# Editing a nanobody against GldH

The target is the gliding motility-associated lipoprotein GldH from Phaeodactylibacter.

Target sequence: MHFCFSWFRSGMLIVLLTTGLLSFSSCGPNYIFNTEKEIPETGWAYDEPVSFSFEVEDTTKIYNLWLEVGHTSSYSNQNLYTRIQTIFPDGNELSEVVSLELADKGGQWLGACSGQECALKVPLQTGTYFNQIGEYTLEMEQYTRRDSLKEVRNLRFMVEDTGIRR

Starting nanobody binder, numbered sequentially along the chain: QLQLVESGGGLVQPGGSLRLSCEASGFTLSGDTVYWYRQAPGKQRELVAFIASGGFTDYADSVKGRFTISRDNAKNTVYLQMNSLRPEDTAIYYCAKPEGFIGNPEQYWGKGTPVTVSS

This is the structural model for those sequences.
Amino acid sequence: MHFCFSWFRSGMLIVLLTTGLLSFSSCGPNYIFNTEKEIPETGWAYDEPVSFSFEVEDTTKIYNLWLEVGHTSSYSNQNLYTRIQTIFPDGNELSEVVSLELADKGGQWLGACSGQECALKVPLQTGTYFNQIGEYTLEMEQYTRRDSLKEVRNLRFMVEDTGIRR
Amino acid sequence: QLQLVESGGGLVQPGGSLRLSCEASGFTLSGDTVYWYRQAPGKQRELVAFIASGGFTDYADSVKGRFTISRDNAKNTVYLQMNSLRPEDTAIYYCAKPEGFIGNPEQYWGKGTPVTVSS
């Protein structure tokens, strides 16, 4: 940051500003996958899983896997049970039911809320690696007792390259 | 170091009950999903029940209403209460927990505890 302000020559300022802007634009997390899916206004039906497919090209890198949940403030529980099925590149499958904690024990939303809309980024797995190169598919289903869940608005799945190798 | 140890198996008559225990050593189970599997002679290993973080439970259709999975965090233990046992429940019972389910999908397994249901 201090370098950008110390170089105020006309020609070099233009070059340094463009170089500084390019450097500045590359400062955030390195996502190899970052995709959001909207839930229909009819709700998240129990038999309509949300699907994400992403490619892994390097089994030596360490990744963080994130899920962001957009929900309304009218959601009635502290947690959201979600079944996540992973379909691996070789066609094998593994399924887990996770508890997404949306509120603390006192009932306060953990996410960032604006009006009646809240968003919470939760870790699914951190500091992990992939054993196979190829396409992975995640099928996410709401695992509540409801036929359709209207209080969930969107899901974002993110795969972050940590820059660390194993 | 890191171990799951099953106990509580044995010989029981049809209609009887057993409580299986899965105790973790070297790590804490309270935030993890824990599975119970069984493998009968000559058959593939099958899922029996699981308990997720936060306490959600589910069961195979063959054991619903007869088996109950529970967790005692103070004892670092997951239980499988097996009631109304049938000869078809005869198997080696294993507890398992995943290392990961998207990345690094290795699972920790116990050595198993045998259950025999016979008159």
């Amino acid at each position: 940051m201090h370098f950008c302000f110390s170089w105020f020559r006309s020609g070099m300022l233009i070059v340094l500003l463009t170089t500084g802007l390019l450097s500045f634009s590359s400062c955030g997390p390195n996502y190899i996958f970052n995709t959001e899916k909207e839930i229909p206004e009819t709700g998240w039906a129990y038999d309509e899983p949300v699907s994400f497919s992403f490619e892994v090209e390097d089994t030596t890198k360490i990744y963080n896997l994130w899920l962001e949940v957009g929900h309304t403030s009218s959601y009635s529980n502290q947690n959201l049970y979600t079944r996540i099925q992973t379909i691996f590149p070789d066609g094998n499958e593994l399924s887990e039911v996770v508890s997404l904690e949306l509120a603390d024990k006192g009932g306060q939303w953990l996410g960032a809320c604006s009006g009646q809309e809240c968003a919470l980024k939760v870790p699914l797995q951190t500091g992990t690696y992939f054993n196979q190169i190829g396409e992975y598919t995640l099928e996410m289903e709401q695992y509540t007792r409801r036929d359709s869940l209207k209080e969930v608005r969107n899901l974002r799945f993110m795969v972050e390259d940590t820059g660390i190798r194993r | 170091q890191l171990q799951l140890v099953e106990s509580g198996g044995g010989l029981v008559q049809p209609g009887g009950s057993l409580r299986l225990s899965c105790e973790a050593s070297g790590f804490t189970l309270s935030g993890d999903t824990v599975y119970w599997y069984r493998q009968a002679p000559g058959k593939q290993r099958e899922l029996v029940a699981f308990i997720a973080s936060g306490g959600f439970t589910d069961y195979a259709d063959s054991v619903k209403g007869r088996f109950t999975i529970s967790r005692d965090n103070a004892k670092n233990t997951v239980y499988l209460q097996m009631n109304s046992l049938r000869p078809e429940d005869t198997a080696i019972y294993y507890c398992a927990k995943p290392e990961g389910f998207i990345g690094n999908p290795e699972q920790y397994w116990g050595k198993g505890t045998p259950v025999t249901v016979s008159s």

Nothing here is measured in a lab: all structures and effects on binding are computed predictions.

## 1. Phe56 to Leu

With Phe56 to Leu in its CDR2 loop, does the binder hold the target more or less tightly than at the start? More tightly, the prediction says, and this design becomes the incumbent, the base for further edits. Leucine keeps the backbone hydrogen bond to target Tyr81 and still rests against Tyr81 and Tyr143, but loses touch with target Val97. An aromatic ring seems unnecessary here, though the contacts do not explain the gain.

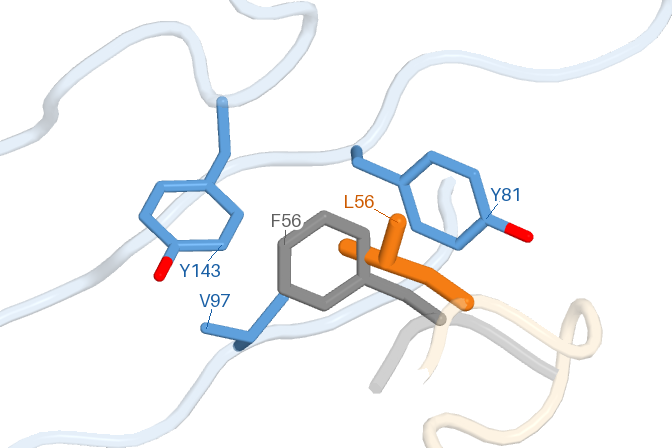
Phe56 to Leu, with the old side chain gray, the new one orange, and target Tyr81, Val97 and Tyr143 blue. Here and below, any dashes link polar atoms that lie close in one sampled model; some don't hold up in repeat predictions, and the text doesn't count them.

## 2. Asn104 to Leu and Pro105 to Asn

What do Asn104 to Leu and Pro105 to Asn, both in CDR3, do to complex formation? It is predicted to be strongly disfavoured. In the incumbent, Asn104 lies against target Tyr129 and hydrogen-bonds to it, including backbone to backbone, while Pro105 leans on target Phe88. The edited binder cannot be placed reliably, and either edit could be responsible.

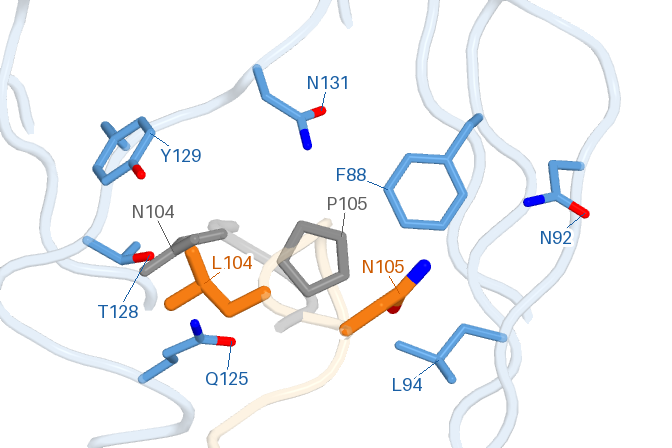
Asn104 to Leu and Pro105 to Asn, near target Phe88, Leu94 and Tyr129.

## 3. Asp58 to Leu

Does the binder attach better with Asp58 to Leu in CDR2? No, it is expected to attach far less well. Aspartate hydrogen-bonds to target Tyr143, which leucine's hydrocarbon side chain cannot do. That is a plausible cause, though the model offers no dependable complex to inspect.

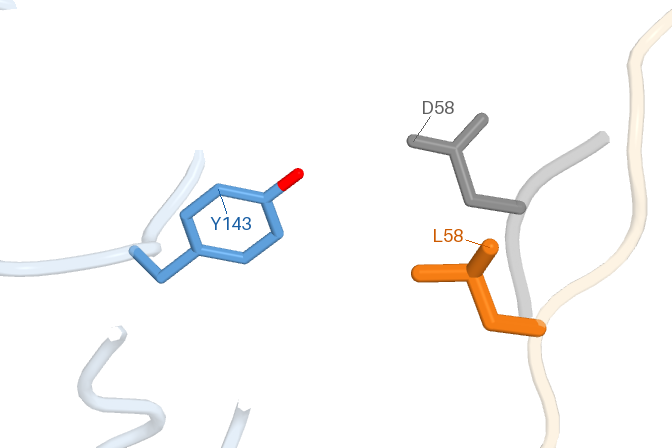
Asp58 to Leu beside target Tyr143.

## 4. Ile102 to Asn

Would Ile102 to Asn in CDR3 be a gain or a loss? A predicted loss. Isoleucine nestles against target Leu65 and Leu138. Asparagine leaves them, touching target Phe130 and hydrogen-bonding to Gln125, Thr128 and the Tyr129 backbone. Binder Thr33 and Tyr35 also lose their bonds to target Glu96. New polar contacts apparently cannot repay the lost hydrophobic fit.

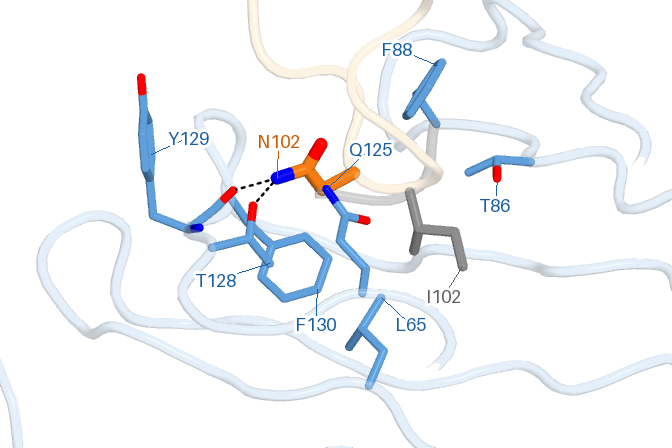
Ile102 to Asn among target Leu65, Gln125, Thr128, Tyr129 and Phe130.

## 5. Phe101 to Asn

Does Phe101 to Asn in CDR3 improve recognition of the target? No, modelled recognition worsens sharply. The phenyl ring sits against target Ile84, Glu96, Val98 and Gln125, while its backbone bonds to Thr86 and Gln125. Small, polar asparagine probably cannot fill that space, and no convincing bound arrangement emerges.

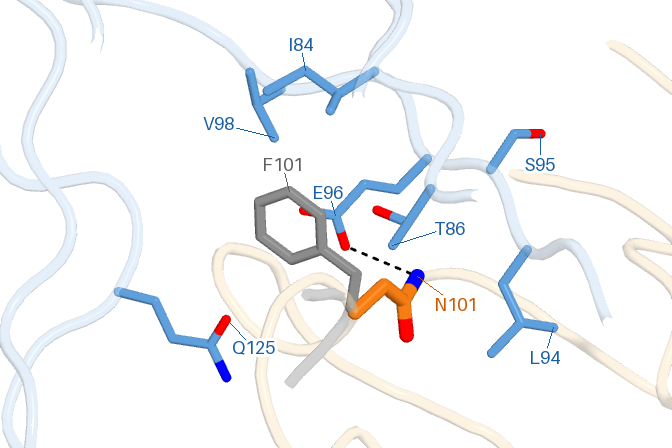
Phe101 to Asn among target Ile84, Thr86, Glu96, Val98 and Gln125.

## 6. Thr33 to Tyr

Is binding better or worse after Thr33 to Tyr in CDR1? Worse, by prediction. Threonine touches target Glu96 and hydrogen-bonds to both it and the Val97 backbone. Tyrosine may be too long to do the same so close to the target strand, but this design's placement is too uncertain to tell.

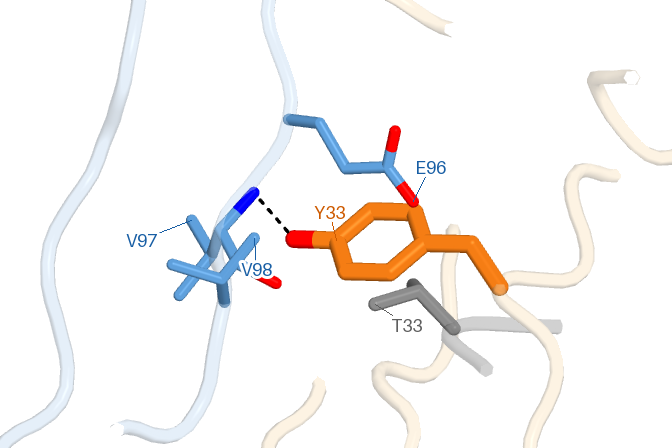
Thr33 to Tyr alongside target Glu96, Val97 and Val98.

## 7. Leu56 to Asn and Gly103 to Ala

How does complex formation respond to Leu56 to Asn in CDR2 with Gly103 to Ala in CDR3? It is predicted to be disfavoured. Leu56 covers target Tyr81 and Tyr143, and the Gly103 backbone bonds to target Gln125 and Thr128. Lost hydrophobic contact or crowding by the new methyl could matter, but the edits come together and yield no trustworthy structure.

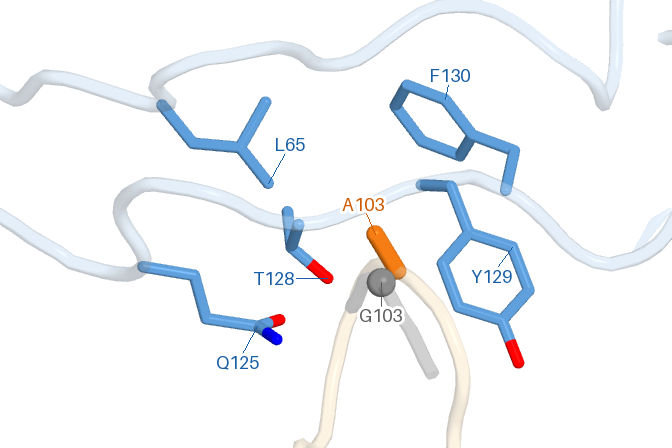
Gly103 to Ala near target Gln125, Thr128 and Tyr129.

## 8. Asp58 to Ala

Does Asp58 to Ala help the binder attach? No, computed attachment is much poorer, and the binder finds no settled position. Alanine, like leucine, has no side-chain group to hydrogen-bond with target Tyr143. With small and large replacements both faring badly, the missing carboxylate is a likelier cause than size.

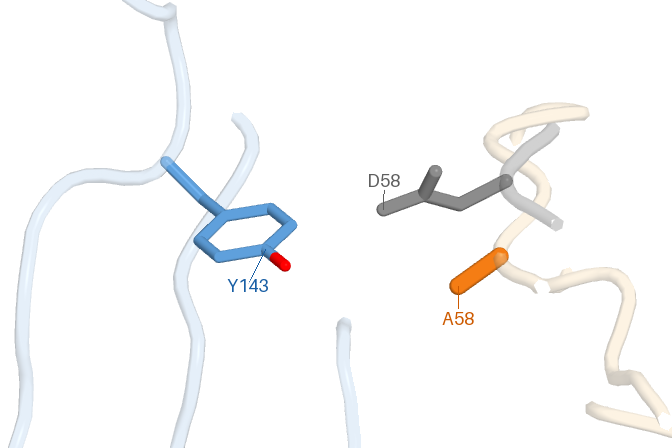
Asp58 to Ala beside target Tyr143.

## 9. Pro98 to Val

Is Pro98 to Val in CDR3 a gain or a loss for binding? A large predicted gain, and the edit joins Leu56 in the incumbent. Proline and valine both merely graze target Glu96. Elsewhere, binder Phe50 picks up target Tyr143, while binder Thr33 loses its bond to Glu96. These shifts hardly explain so large an effect. Perhaps removing proline's backbone constraint lets the loop settle more comfortably.

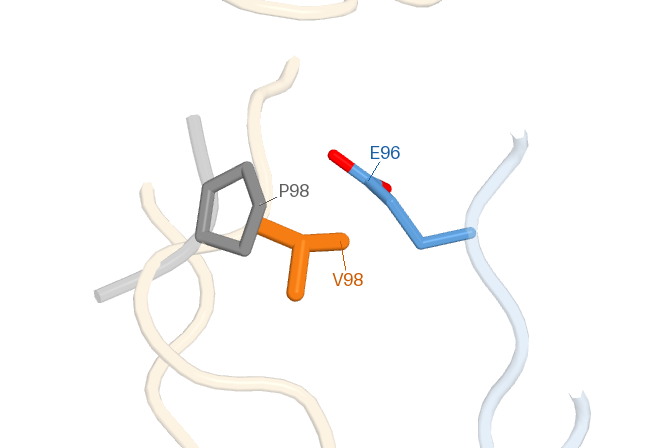
Pro98 to Val near target Glu96.

## 10. Gly54 to Asn and Asn104 to Tyr

Is recognition improved by Gly54 to Asn in CDR2 plus Asn104 to Tyr in CDR3? No, it is predicted to be far worse. Both positions supply backbone hydrogen bonds in the incumbent, Gly54 to target Tyr81 and Asn104 to target Tyr129. The new design has no reliable binding geometry, and neither edit can be blamed alone.

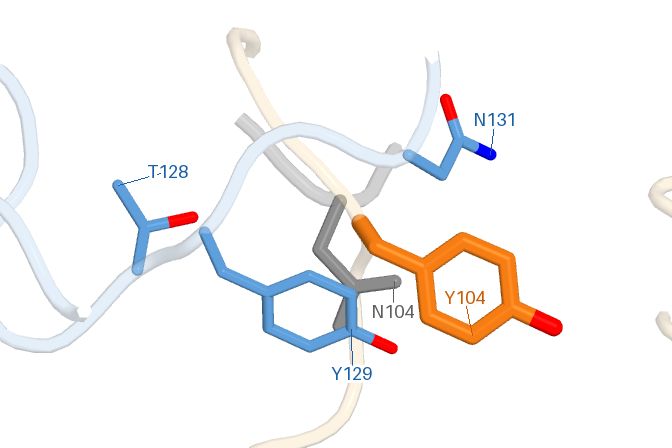
Asn104 to Tyr beside target Thr128, Tyr129 and Asn131.

## 11. Ile102 to Leu

Does Ile102 to Leu leave binding better or worse? Neither: predicted binding is about equal, so isoleucine stays. Leucine keeps the old contacts and also reaches target Phe54, Thr86, Phe130, Tyr136 and Phe157. Next door, binder Phe101 trades target Glu96 and Val98 for Leu124 and Leu138. This greasy pocket seems to accept either isomer, with no reward for the extra contacts.

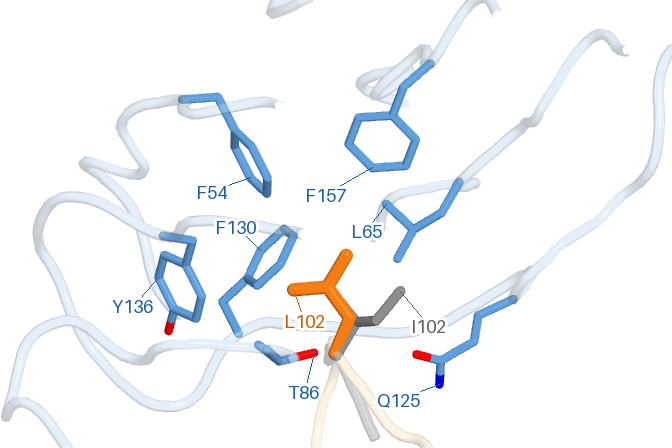
Ile102 to Leu among target Phe54, Leu65, Phe130, Tyr136 and Phe157.

## 12. Thr33 to Asp

What is the effect of Thr33 to Asp on complex formation? The model strongly disfavours it and cannot position the binder with confidence. The incumbent's threonine hydrogen-bonds to the backbone of target Val97. Aspartate would bring a negative charge close to target Glu96, so repulsion may compound the loss of threonine's fit.

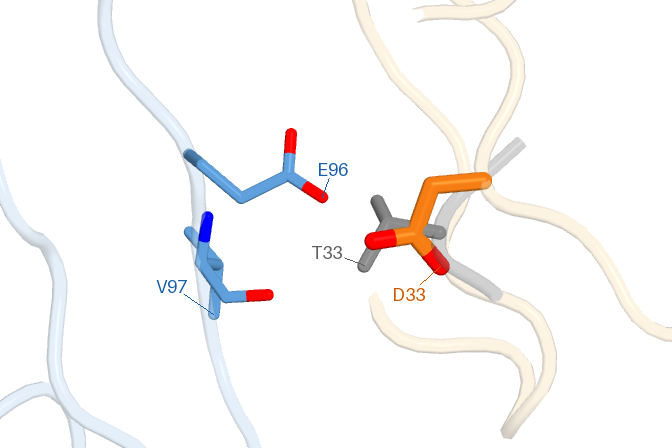
Thr33 to Asp alongside target Glu96 and Val97.

## 13. Gly55 to Ile and Asp58 to Ile

With Gly55 to Ile and Asp58 to Ile in CDR2, does the binder attach better? No, it is predicted to attach far less well. Position 55 only brushes target Tyr81 before and after, while Ile58 replaces the hydrogen bond to target Tyr143 with nonpolar contact. Binder Gly54 and Leu56 lose their backbone bonds to Tyr81. This fits the earlier Asp58 results, although Ile55 may contribute.

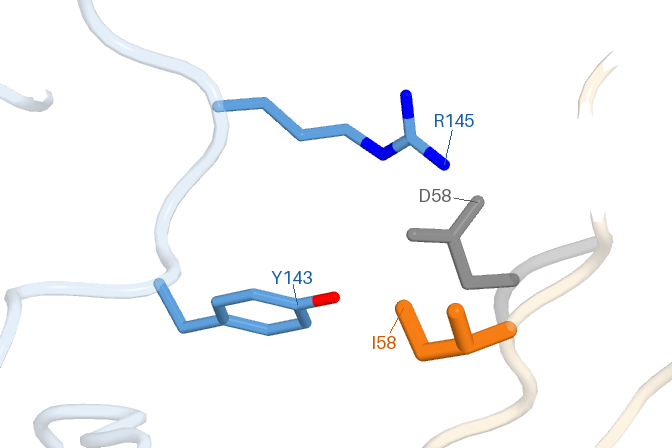
Asp58 to Ile near target Tyr143 and Arg145.

## 14. Phe50 to Met and Glu99 to Gln

Would Phe50 to Met in CDR2 with Glu99 to Gln in CDR3 be a gain or a loss? A computed gain, and both edits enter the incumbent. Methionine stays against target Val97 but releases Tyr143, and binder Tyr35 gains a hydrogen bond to the Val97 backbone. Position 99 makes no lasting target contact in either form. Methionine's flexibility or the removal of a negative charge could help, but their shares cannot be separated.

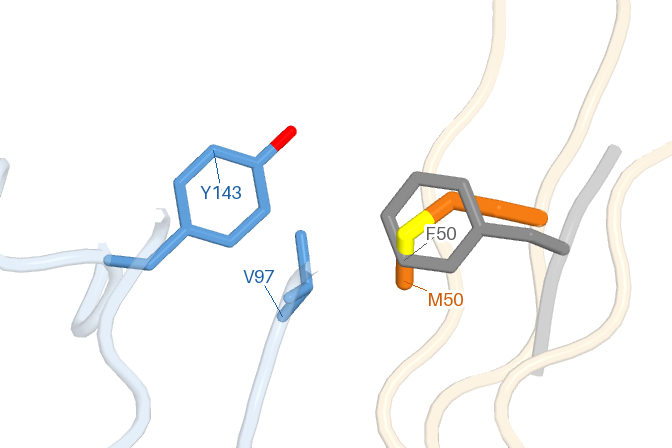
Phe50 to Met near target Val97 and Tyr143.

## 15. Asn104 to Trp

Does Asn104 to Trp give better recognition? No, predicted recognition falls steeply. Tryptophan preserves the backbone pairing with target Tyr129, still lies against it and also reaches Asn131, but asparagine's additional hydrogen bond to Tyr129 disappears. This lone edit suggests that a compact polar side chain matters more here than added surface.

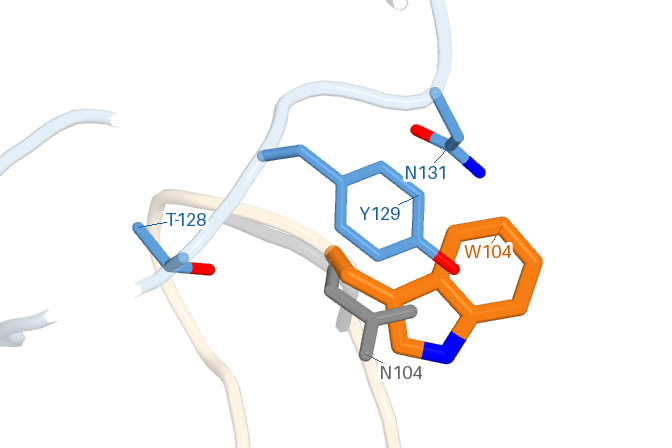
Asn104 to Trp beside target Thr128, Tyr129 and Asn131.

## 16. Ser53 to Leu

Is binding stronger or weaker with Ser53 to Leu in CDR2? Neither: it looks about equal in the model, and serine stays. Leucine turns a glancing contact with target Ser99 into a firmer one. Its backbone gains a bond to target Tyr81 as binder Gly54 loses its own, so the changes may cancel.

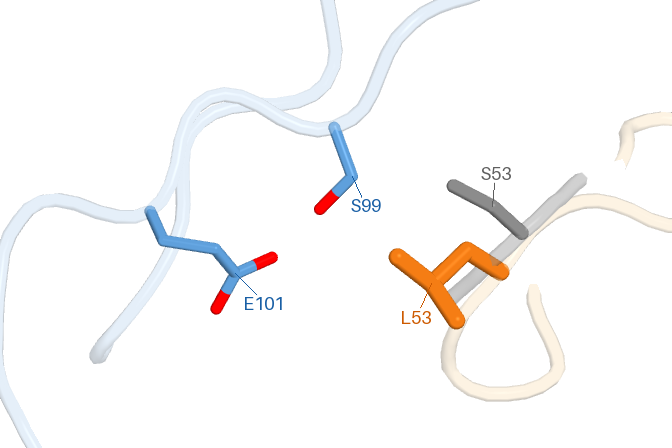
Ser53 to Leu near target Ser99 and Glu101.

## 17. Gly100 to Tyr

How does Gly100 to Tyr in CDR3 affect complex formation? It is predicted to be heavily disfavoured. Glycine scarcely meets target Leu94 and Gln125, whereas tyrosine presses against Gln125. However, backbone bonds vanish from binder Gly103 to target Thr128 and from binder Thr57 to target Arg145. The loop may need glycine's small size or flexibility to seat the binder.

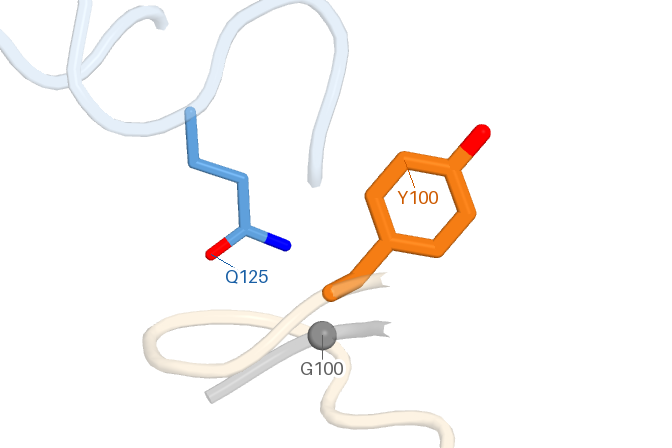
Gly100 to Tyr beside target Gln125.

## 18. Ile102 to Met

Does the binder attach better after Ile102 to Met? No, it is expected to attach less well. Methionine retains isoleucine's contacts and adds target Phe54, Thr86, Phe130 and Tyr136, but binder Phe101 shifts from target Leu94, Glu96 and Val98 to Leu138. Leucine causes a similar shift without a penalty, so the cost may lie in ordering methionine's flexible, unbranched chain.

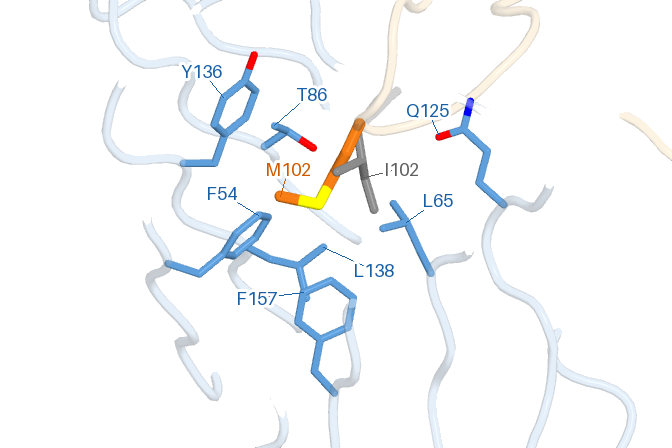
Ile102 to Met among target Phe54, Leu65, Thr86, Tyr136 and Leu138.

## What GldH wants from a binder

The best overall is design 14, which carries Phe50 to Met, Phe56 to Leu, Pro98 to Val and Glu99 to Gln. It is predicted to bind far better than the starting nanobody, with a confidently modelled interface.

Final sequence: QLQLVESGGGLVQPGGSLRLSCEASGFTLSGDTVYWYRQAPGKQRELVAMIASGGLTDYADSVKGRFTISRDNAKNTVYLQMNSLRPEDTAIYYCAKVQGFIGNPEQYWGKGTPVTVSS

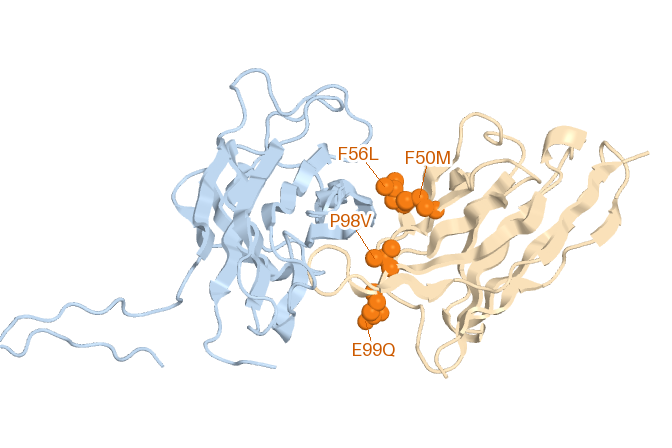
The final complex, with the target pale blue, the binder pale orange and side chains that differ from the start as orange spheres.

In the binder's CDR3, the predictions favour a hydrophobic anchor framed by hydrogen bonds. Phe101 supplies a large nonpolar surface against target Ile84, Leu94 and Val98. Binder position 102 prefers branched isoleucine or leucine against target Leu65 and Leu138, and compact, polar Asn104 suits target Tyr129. Within the loop, valine is strongly preferred to proline at 98, and glycine to tyrosine at 100. Binder Gly103 and Pro105 also look worth keeping, though they are only edited in pairs with other positions.

In the other loops, the predictions favour small, uncharged Thr33 beside target Glu96 and Val97, and leucine at 56 against target Tyr81 and Tyr143. They also favour Asp58, which in the final design hydrogen-bonds to target Tyr143 and forms a salt bridge with Arg145. Binder Met50 and Gln99 are supported only together.

The edits to avoid, by these predictions, put asparagine at binder position 101 or 102, strip the carboxylate from 58, bring bulk or negative charge to 33, or place large aromatics at 100 or 104. Touching more of this target does not by itself improve predicted binding.